Interviewer: The target is the probable endolytic peptidoglycan transglycosylase RlpA, from bacteria.

Target sequence: MSWFPENSSVNHAASTSPDVLMDTKNRFHVAEGKASYYGKEFHGRKTASGEHFNRFNFTAAHRSLAFGTNVKVTNLDNGKNVMVRINDRGPFMKGRIIDVSPAAAREIGLYGTGTANVRIEAYN

Starting minibinder: QPEIDLPLDRERYAEINRLGSRALKRAEAAGNADAMTRAIESAVEEYVSGSMSFDELKAWLRAQ

The two are predicted to dock like this:
């Protein structure tokens, strides 16, 4: 049976992305909410995991997901997504579910808008 | 740098996250992470709405 991928909005990354491979992984958490991103002034500061924040890495803050968890963040406004690794805690504002690095924000078009509605999918 | 949201300036947002992360780390060690997350969210909402000053929020976060 042929499987037709759902409507993908423009994806500037190659379509051979590991999204298909991640469908065979154990997805254990799905949520929707607002994402924002770290200001550049956080670069070099120690995160809650003890790792130093690097604005060029694909990392994120989440209130409760274990450090090292891989999370697919999909910007619901444009359909773009990025994989990030949890290495920090927060955000603590109501309605905000994840803060991503500037590199990740640029990947999903969040950098220009400041915030976006996202879906996050955590994988083991 | 764009002002991306709102009732918080950049420095206060960073301080809230720093103090909140410390409080949450202590709560995780005590097995209370979920309750502490909700309490921090409520305290930040009180600050944002004007029901609590920034100094009061900092003192509360430090006490957790």

Every structure and outcome here is computed, with nothing measured in a lab.

The first trial changes the binder by p.Gly20Ala/p.Thr37Asp/p.Asp55Glu. What is the verdict?

Designer: Gly20, in helix 1, grazes target Phe92; Thr37, in helix 2, rests against target Arg63; Asp55, in helix 3, has no stable contact. The prediction is detrimental, so the starting design remains the reference, our best so far. The variant cannot be placed reliably on the target, and no single swap can be blamed.

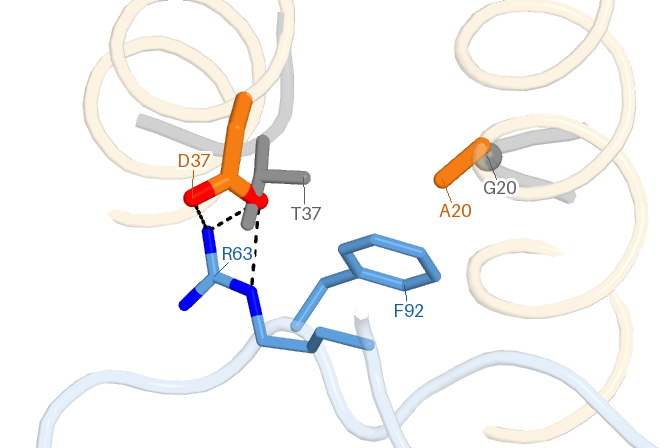
Swaps p.Thr37Asp/p.Gly20Ala beside target Arg63 and Phe92, with old side chains gray, new ones orange and target residues blue. Each close-up shows one of several predicted models, with close polar atoms joined by dashes; some don't hold up in repeat predictions, and the text doesn't count them.

Interviewer: How does p.Leu6Asp/p.Gly20Lys/p.Leu24Glu alter recognition?

Designer: Binder loop residue Leu6 brushes target Met93 and Arg96, Gly20 skims target Phe92, and Leu24, in helix 1, lies against target Arg89 and Phe92. Predicted recognition worsens. No dependable pose emerges, perhaps because the new charges are costly to bury near hydrophobic side chains.

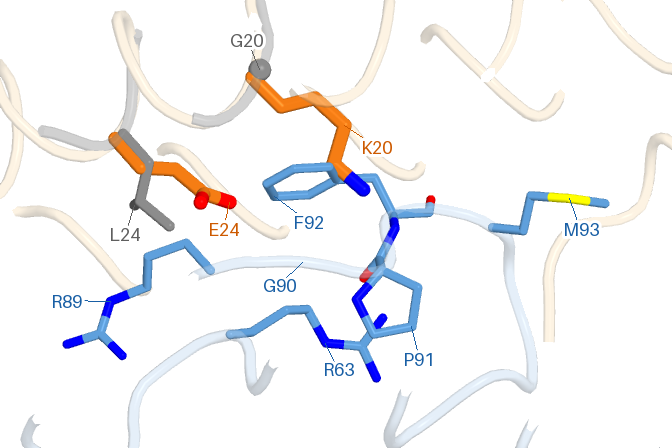
Swaps p.Leu24Glu/p.Gly20Lys, overlaid on the reference pose, with target Arg89, Phe92 and Met93.

Interviewer: Does p.Asn17Tyr/p.Ile40Tyr make the binder stick better?

Designer: Asn17, in helix 1, lightly touches target Pro91, Phe92 and Asp99, while Ile40, in helix 2, leans on that phenylalanine. No, predicted binding is worse. The docking is uncertain, so crowding by the bulky rings is only a guess.

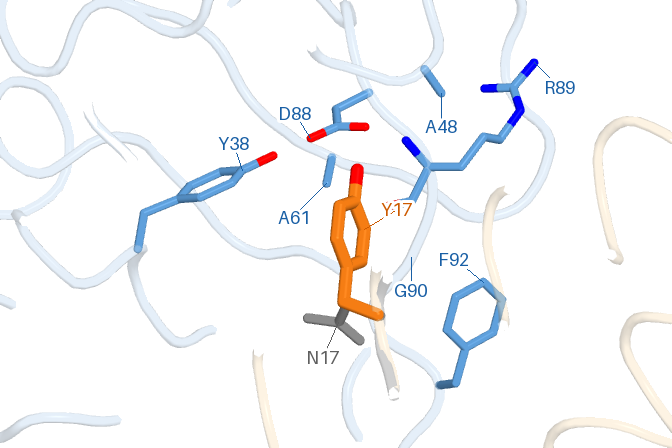
Swap p.Asn17Tyr, overlaid on the reference pose, with target Tyr38, Arg89 and Phe92.

Interviewer: Does p.Lys25Arg cost us anything?

Designer: Lys25, in helix 1, just reaches target Ala48. There is no cost; predicted binding holds, and the reference stays as it is. The arginine settles against target Ala48 and hydrogen-bonds to the backbone of neighbouring Thr47, but these contacts bring no evident advantage here.

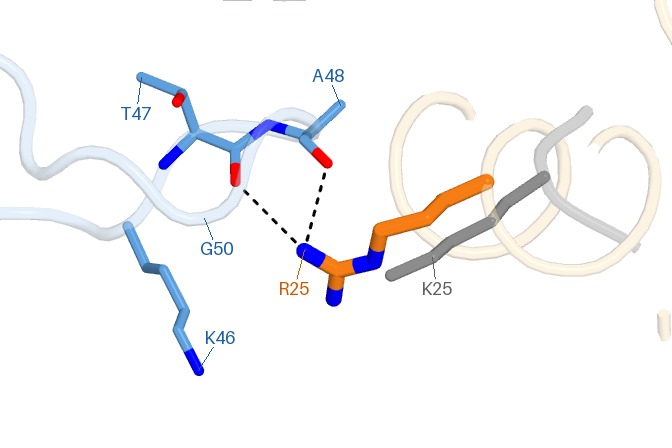
Swap p.Lys25Arg with target Thr47 and Ala48.

Interviewer: What is the expected outcome of p.Gln1Tyr/p.Gly20Val/p.Glu41Gln?

Designer: The binder's terminal Gln1 has no lasting contact, Gly20 grazes target Phe92, and Glu41, in helix 2, lies against target Arg63 in a salt bridge. Binding is expected to diminish. There is no trustworthy pose, though glutamine would forfeit the charge pairing and valine may need more room than glycine leaves.

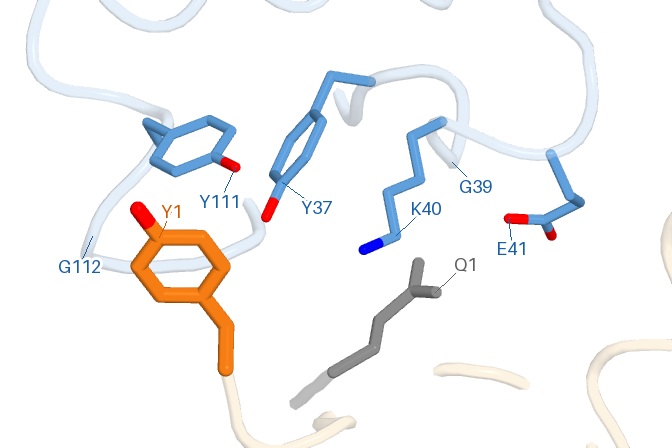
Swap p.Gln1Tyr, overlaid on the reference pose, with target Tyr37, Lys40 and Tyr111.

Interviewer: Your verdict on p.Ser21Ala?

Designer: Ser21, in helix 1, makes glancing contact with target Arg89 and Phe92. The prediction is beneficial, and this becomes the reference. Ala21 nestles against target Arg89, and binder Leu6 now rests on target Met93. Alanine favors helices, and its methyl probably suits the arginine's hydrocarbon stem better than a hydroxyl does.

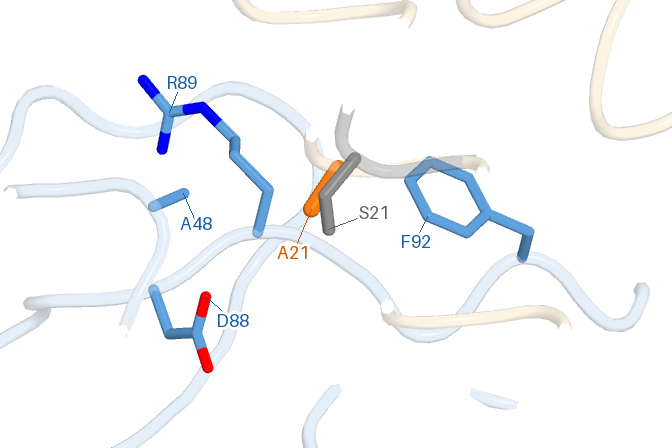
Swap p.Ser21Ala with target Arg89 and Phe92.

Interviewer: How does p.Tyr13Asn affect recognition?

Designer: Tyr13, in helix 1, sits against target Asp99 and hydrogen-bonds to it. Modelled recognition is essentially unchanged, and the reference keeps tyrosine. Asparagine merely brushes target Met93, suggesting that the tyrosine's hydrogen bond is dispensable in this design.

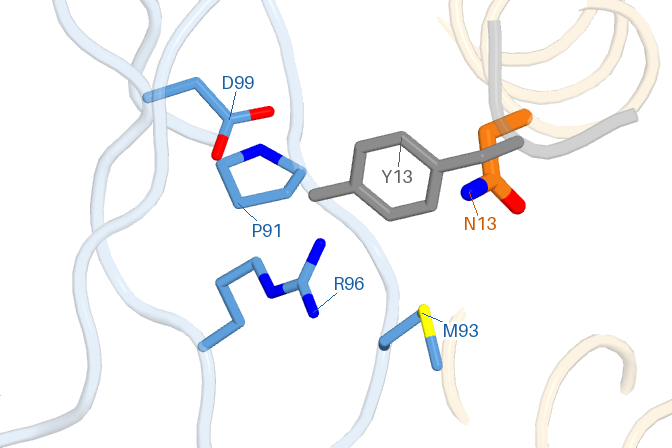
Swap p.Tyr13Asn with target Met93 and Asp99.

Interviewer: Does p.Asp5Glu give a better grip?

Designer: Asp5, in the binder's opening loop, forms a salt bridge with target Lys34. No, predicted binding stays roughly where it is, so aspartate remains. Glutamate makes the same bridge, and the loop presumably accommodates either length.

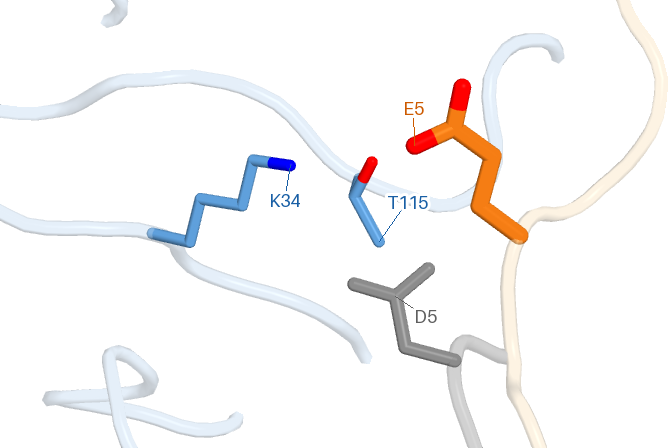
Swap p.Asp5Glu, with the old binder overlaid on the new pose, near target Lys34 and Thr115.

Interviewer: Is there any cost to p.Ile4Phe/p.Lys25Arg?

Designer: Binder loop residue Ile4 skims target Ser36 and Arg96, and Lys25 grazes target Ala48. No, predicted binding gains, and both swaps enter the reference. Phe4 hydrogen-bonds through its backbone to target Arg96, while Arg25 rests on target Ala48 and hydrogen-bonds to its backbone. The arginine's earlier neutral result hints at a role for Phe4 or the pairing, but that comparison predates Ala21.

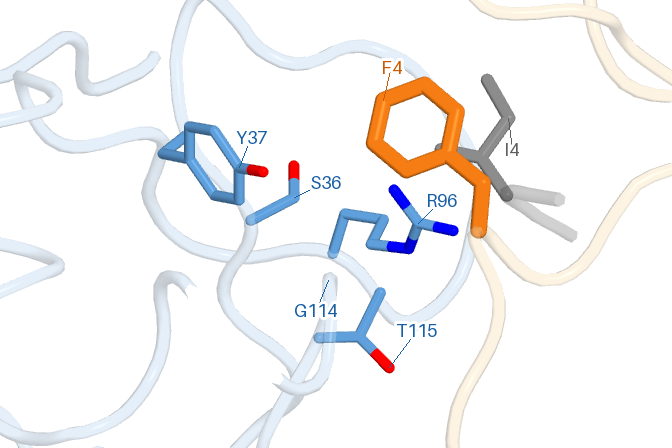
Swap p.Ile4Phe with target Ser36, Tyr37 and Arg96.

Interviewer: What should we expect from p.Asp34Arg/p.Met36Gln?

Designer: Both sit in binder helix 2 without a regular partner on the target. Expect improved binding; this is the new reference. Neither replacement engages the target, but binder Leu24 gains contact with target Arg63 and binder Arg25 with target Phe67, while binder Arg10 loses a hydrogen bond to the backbone of target Tyr37. The benefit may be indirect, through a shift in how the helices sit.

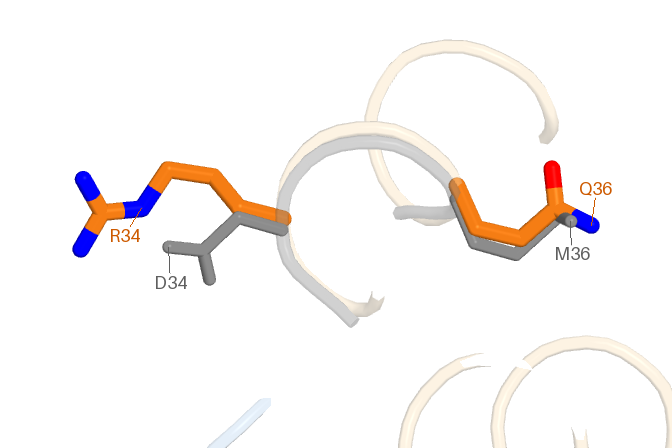
Swaps p.Asp34Arg/p.Met36Gln, with no target residue close enough to draw.

Interviewer: And the verdict on p.Leu8Ile?

Designer: In the current reference, loop residue Leu8 has no consistent target contact. The swap is predicted to be beneficial and is carried forward. Ile8 lies against target Met93, so branching closer to the backbone may position its hydrophobic surface better.

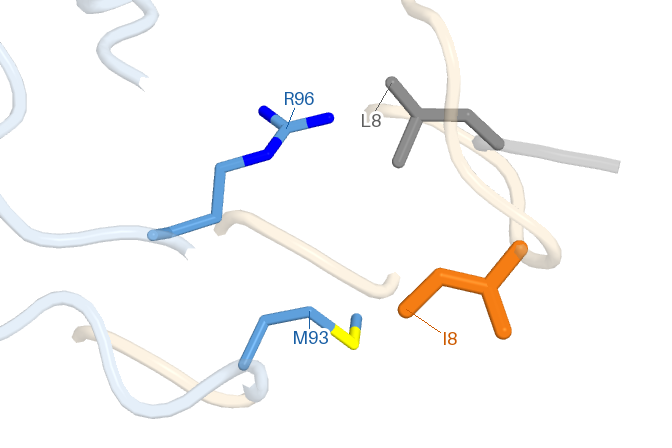
Swap p.Leu8Ile with target Met93 and Arg96.

Interviewer: What does p.Arg25Lys/p.Glu45Asp do to recognition?

Designer: Arg25 rests on target Ala48 and hydrogen-bonds to its backbone; Glu45, in helix 2, just reaches target Lys94. Predicted recognition worsens sharply. Lys25 only grazes target Ala48, and Asp45 has no stable contact. Binder Phe4 gains target Tyr37, but binder Asp5 loses its bridge to target Lys34 and binder Leu6 its packing against target Met93. Lysine keeps the charge, so arginine's reach and hydrogen bonding may matter, although the other swap could share the blame.

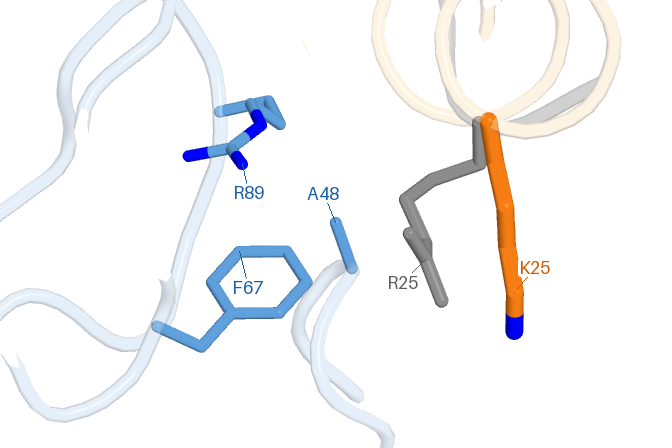
Swap p.Arg25Lys with target Ala48, Phe67 and Arg89.

Interviewer: Does the binder hold on better with p.Arg10Lys/p.Val44Ile/p.Asp55Glu?

Designer: Arg10, in helix 1, and Asp55 currently lack firm contacts, while Val44, in helix 2, sits against target Phe92 and Met93. No, predicted binding is worse. Ile44 keeps both partners and the other replacements find none, but binder Thr37 and Glu41 lose their packing against target Arg63. The extra methyl might nudge helix 2 away, though this trial does not isolate it.

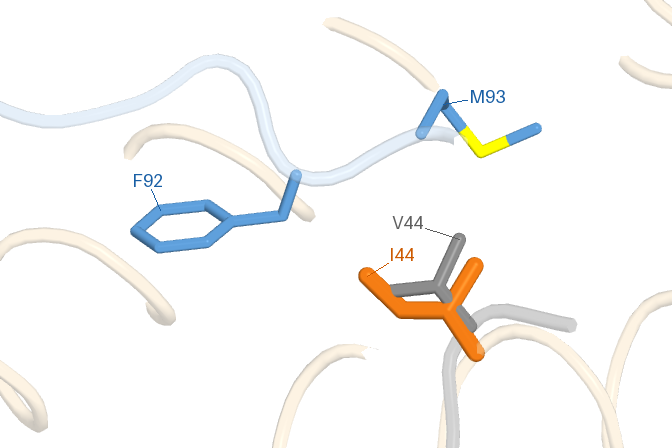
Swap p.Val44Ile with target Phe92 and Met93.

Interviewer: Do we lose anything with p.Asp9Thr/p.Ala29Arg/p.Glu46Arg?

Designer: These lie in the binder's opening loop, helix 1 and helix 2, respectively, and none engages the target consistently. No, computed binding improves, and all three join the reference. The replacements also lack stable contacts, so the interface does not explain the gain. A more positive overall charge is one possible cause.

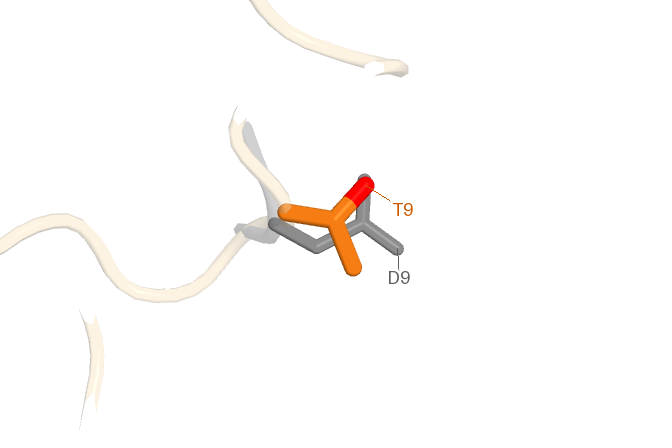
Swap p.Asp9Thr, with no target residue close enough to draw.

Interviewer: What outcome is expected for p.Arg25Tyr?

Designer: Arg25 lies against target Ala48 and Phe67, hydrogen-bonding to the alanine's backbone. Binding is expected to be greatly diminished, so arginine stays. Tyrosine finds no lasting contact, and a new salt bridge between binder Glu45 and target Lys94 does not compensate. A rigid ring probably cannot reach that backbone as the long, flexible arginine does.

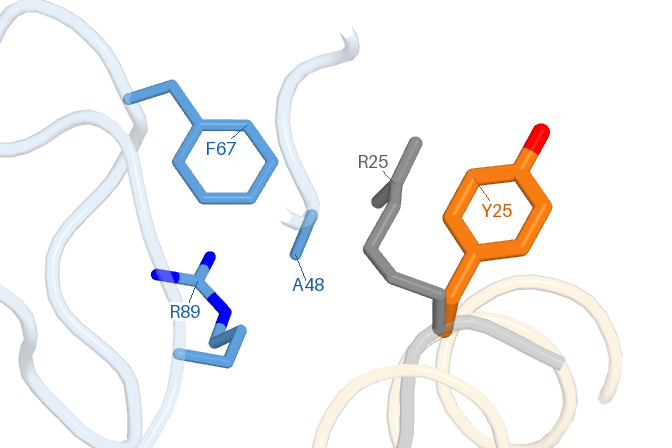
Swap p.Arg25Tyr with target Ala48, Phe67 and Arg89.

Interviewer: What is the verdict on p.Ile8Val/p.Leu24Glu?

Designer: Ile8 now only brushes target Met93, while Leu24 spans target Arg63, Arg89 and Phe92. The prediction is detrimental, and the reference stands. Val8 rests on target Met93, and Glu24 keeps target Arg89 and Phe92 but loses Arg63. Binder Arg25 and Val48 lose their packing against target Phe67 and Met93, respectively. Binder Tyr13 gains target Pro91 and Arg96, and binder Arg18 gains target Arg45. Despite the nearby arginines, Glu24 forms no salt bridge, suggesting this spot prefers a hydrophobic side chain, though the valine may also contribute.

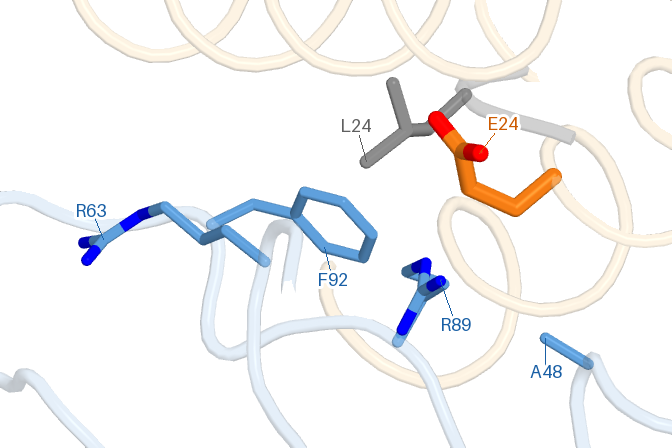
Swap p.Leu24Glu with target Arg63, Arg89 and Phe92.

Interviewer: Which design is best overall?

Designer: The one carrying p.Ile4Phe/p.Leu8Ile/p.Asp9Thr/p.Ser21Ala/p.Lys25Arg/p.Ala29Arg/p.Asp34Arg/p.Met36Gln/p.Glu46Arg. Its predicted binding is far better than the starting design's, and its interface is modelled with confidence.

Final sequence: QPEFDLPITRERYAEINRLGARALRRAERAGNARAQTRAIESAVERYVSGSMSFDELKAWLRAQ

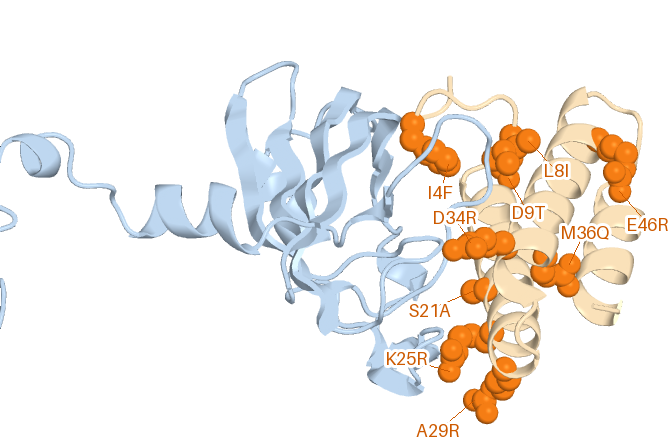
The whole final complex, with the target pale blue, the binder pale orange and side chains that differ from the start as orange spheres.

Interviewer: So what does this target want from a binder?

Designer: The predictions favor hydrophobic cover for target Phe92 and Met93, supplied by binder Leu6, Leu24, Ile40, Val44 and Val48. Around that patch, binder Glu28 pairs with target Arg89, binder Glu41 pairs with target Arg63, and binder Asn17 hydrogen-bonds to target Asp99 and the backbone of Phe92.

Single swaps in the binder give the clearest preferences: alanine over serine at 21, isoleucine over leucine at 8, and arginine over tyrosine at 25, where it reaches the backbone of target Ala48. That arginine adds nothing evident to the starting design, so its value seems to depend on context. Position 5 accepts either acid, and 13 tolerates asparagine. Grouped swaps away from the interface that remove acids and add arginines are also favored, for unclear reasons.

The predictions argue against replacing Arg25 in the refined binder. More tentatively, since these swaps come in groups, they discourage charging Leu6 or Leu24, enlarging Asn17, Ile40 or Val44, and neutralizing binder Glu41. They also favor leaving binder Gly20 alone beside target Phe92, as every variant with a side chain there lacks a reliable pose.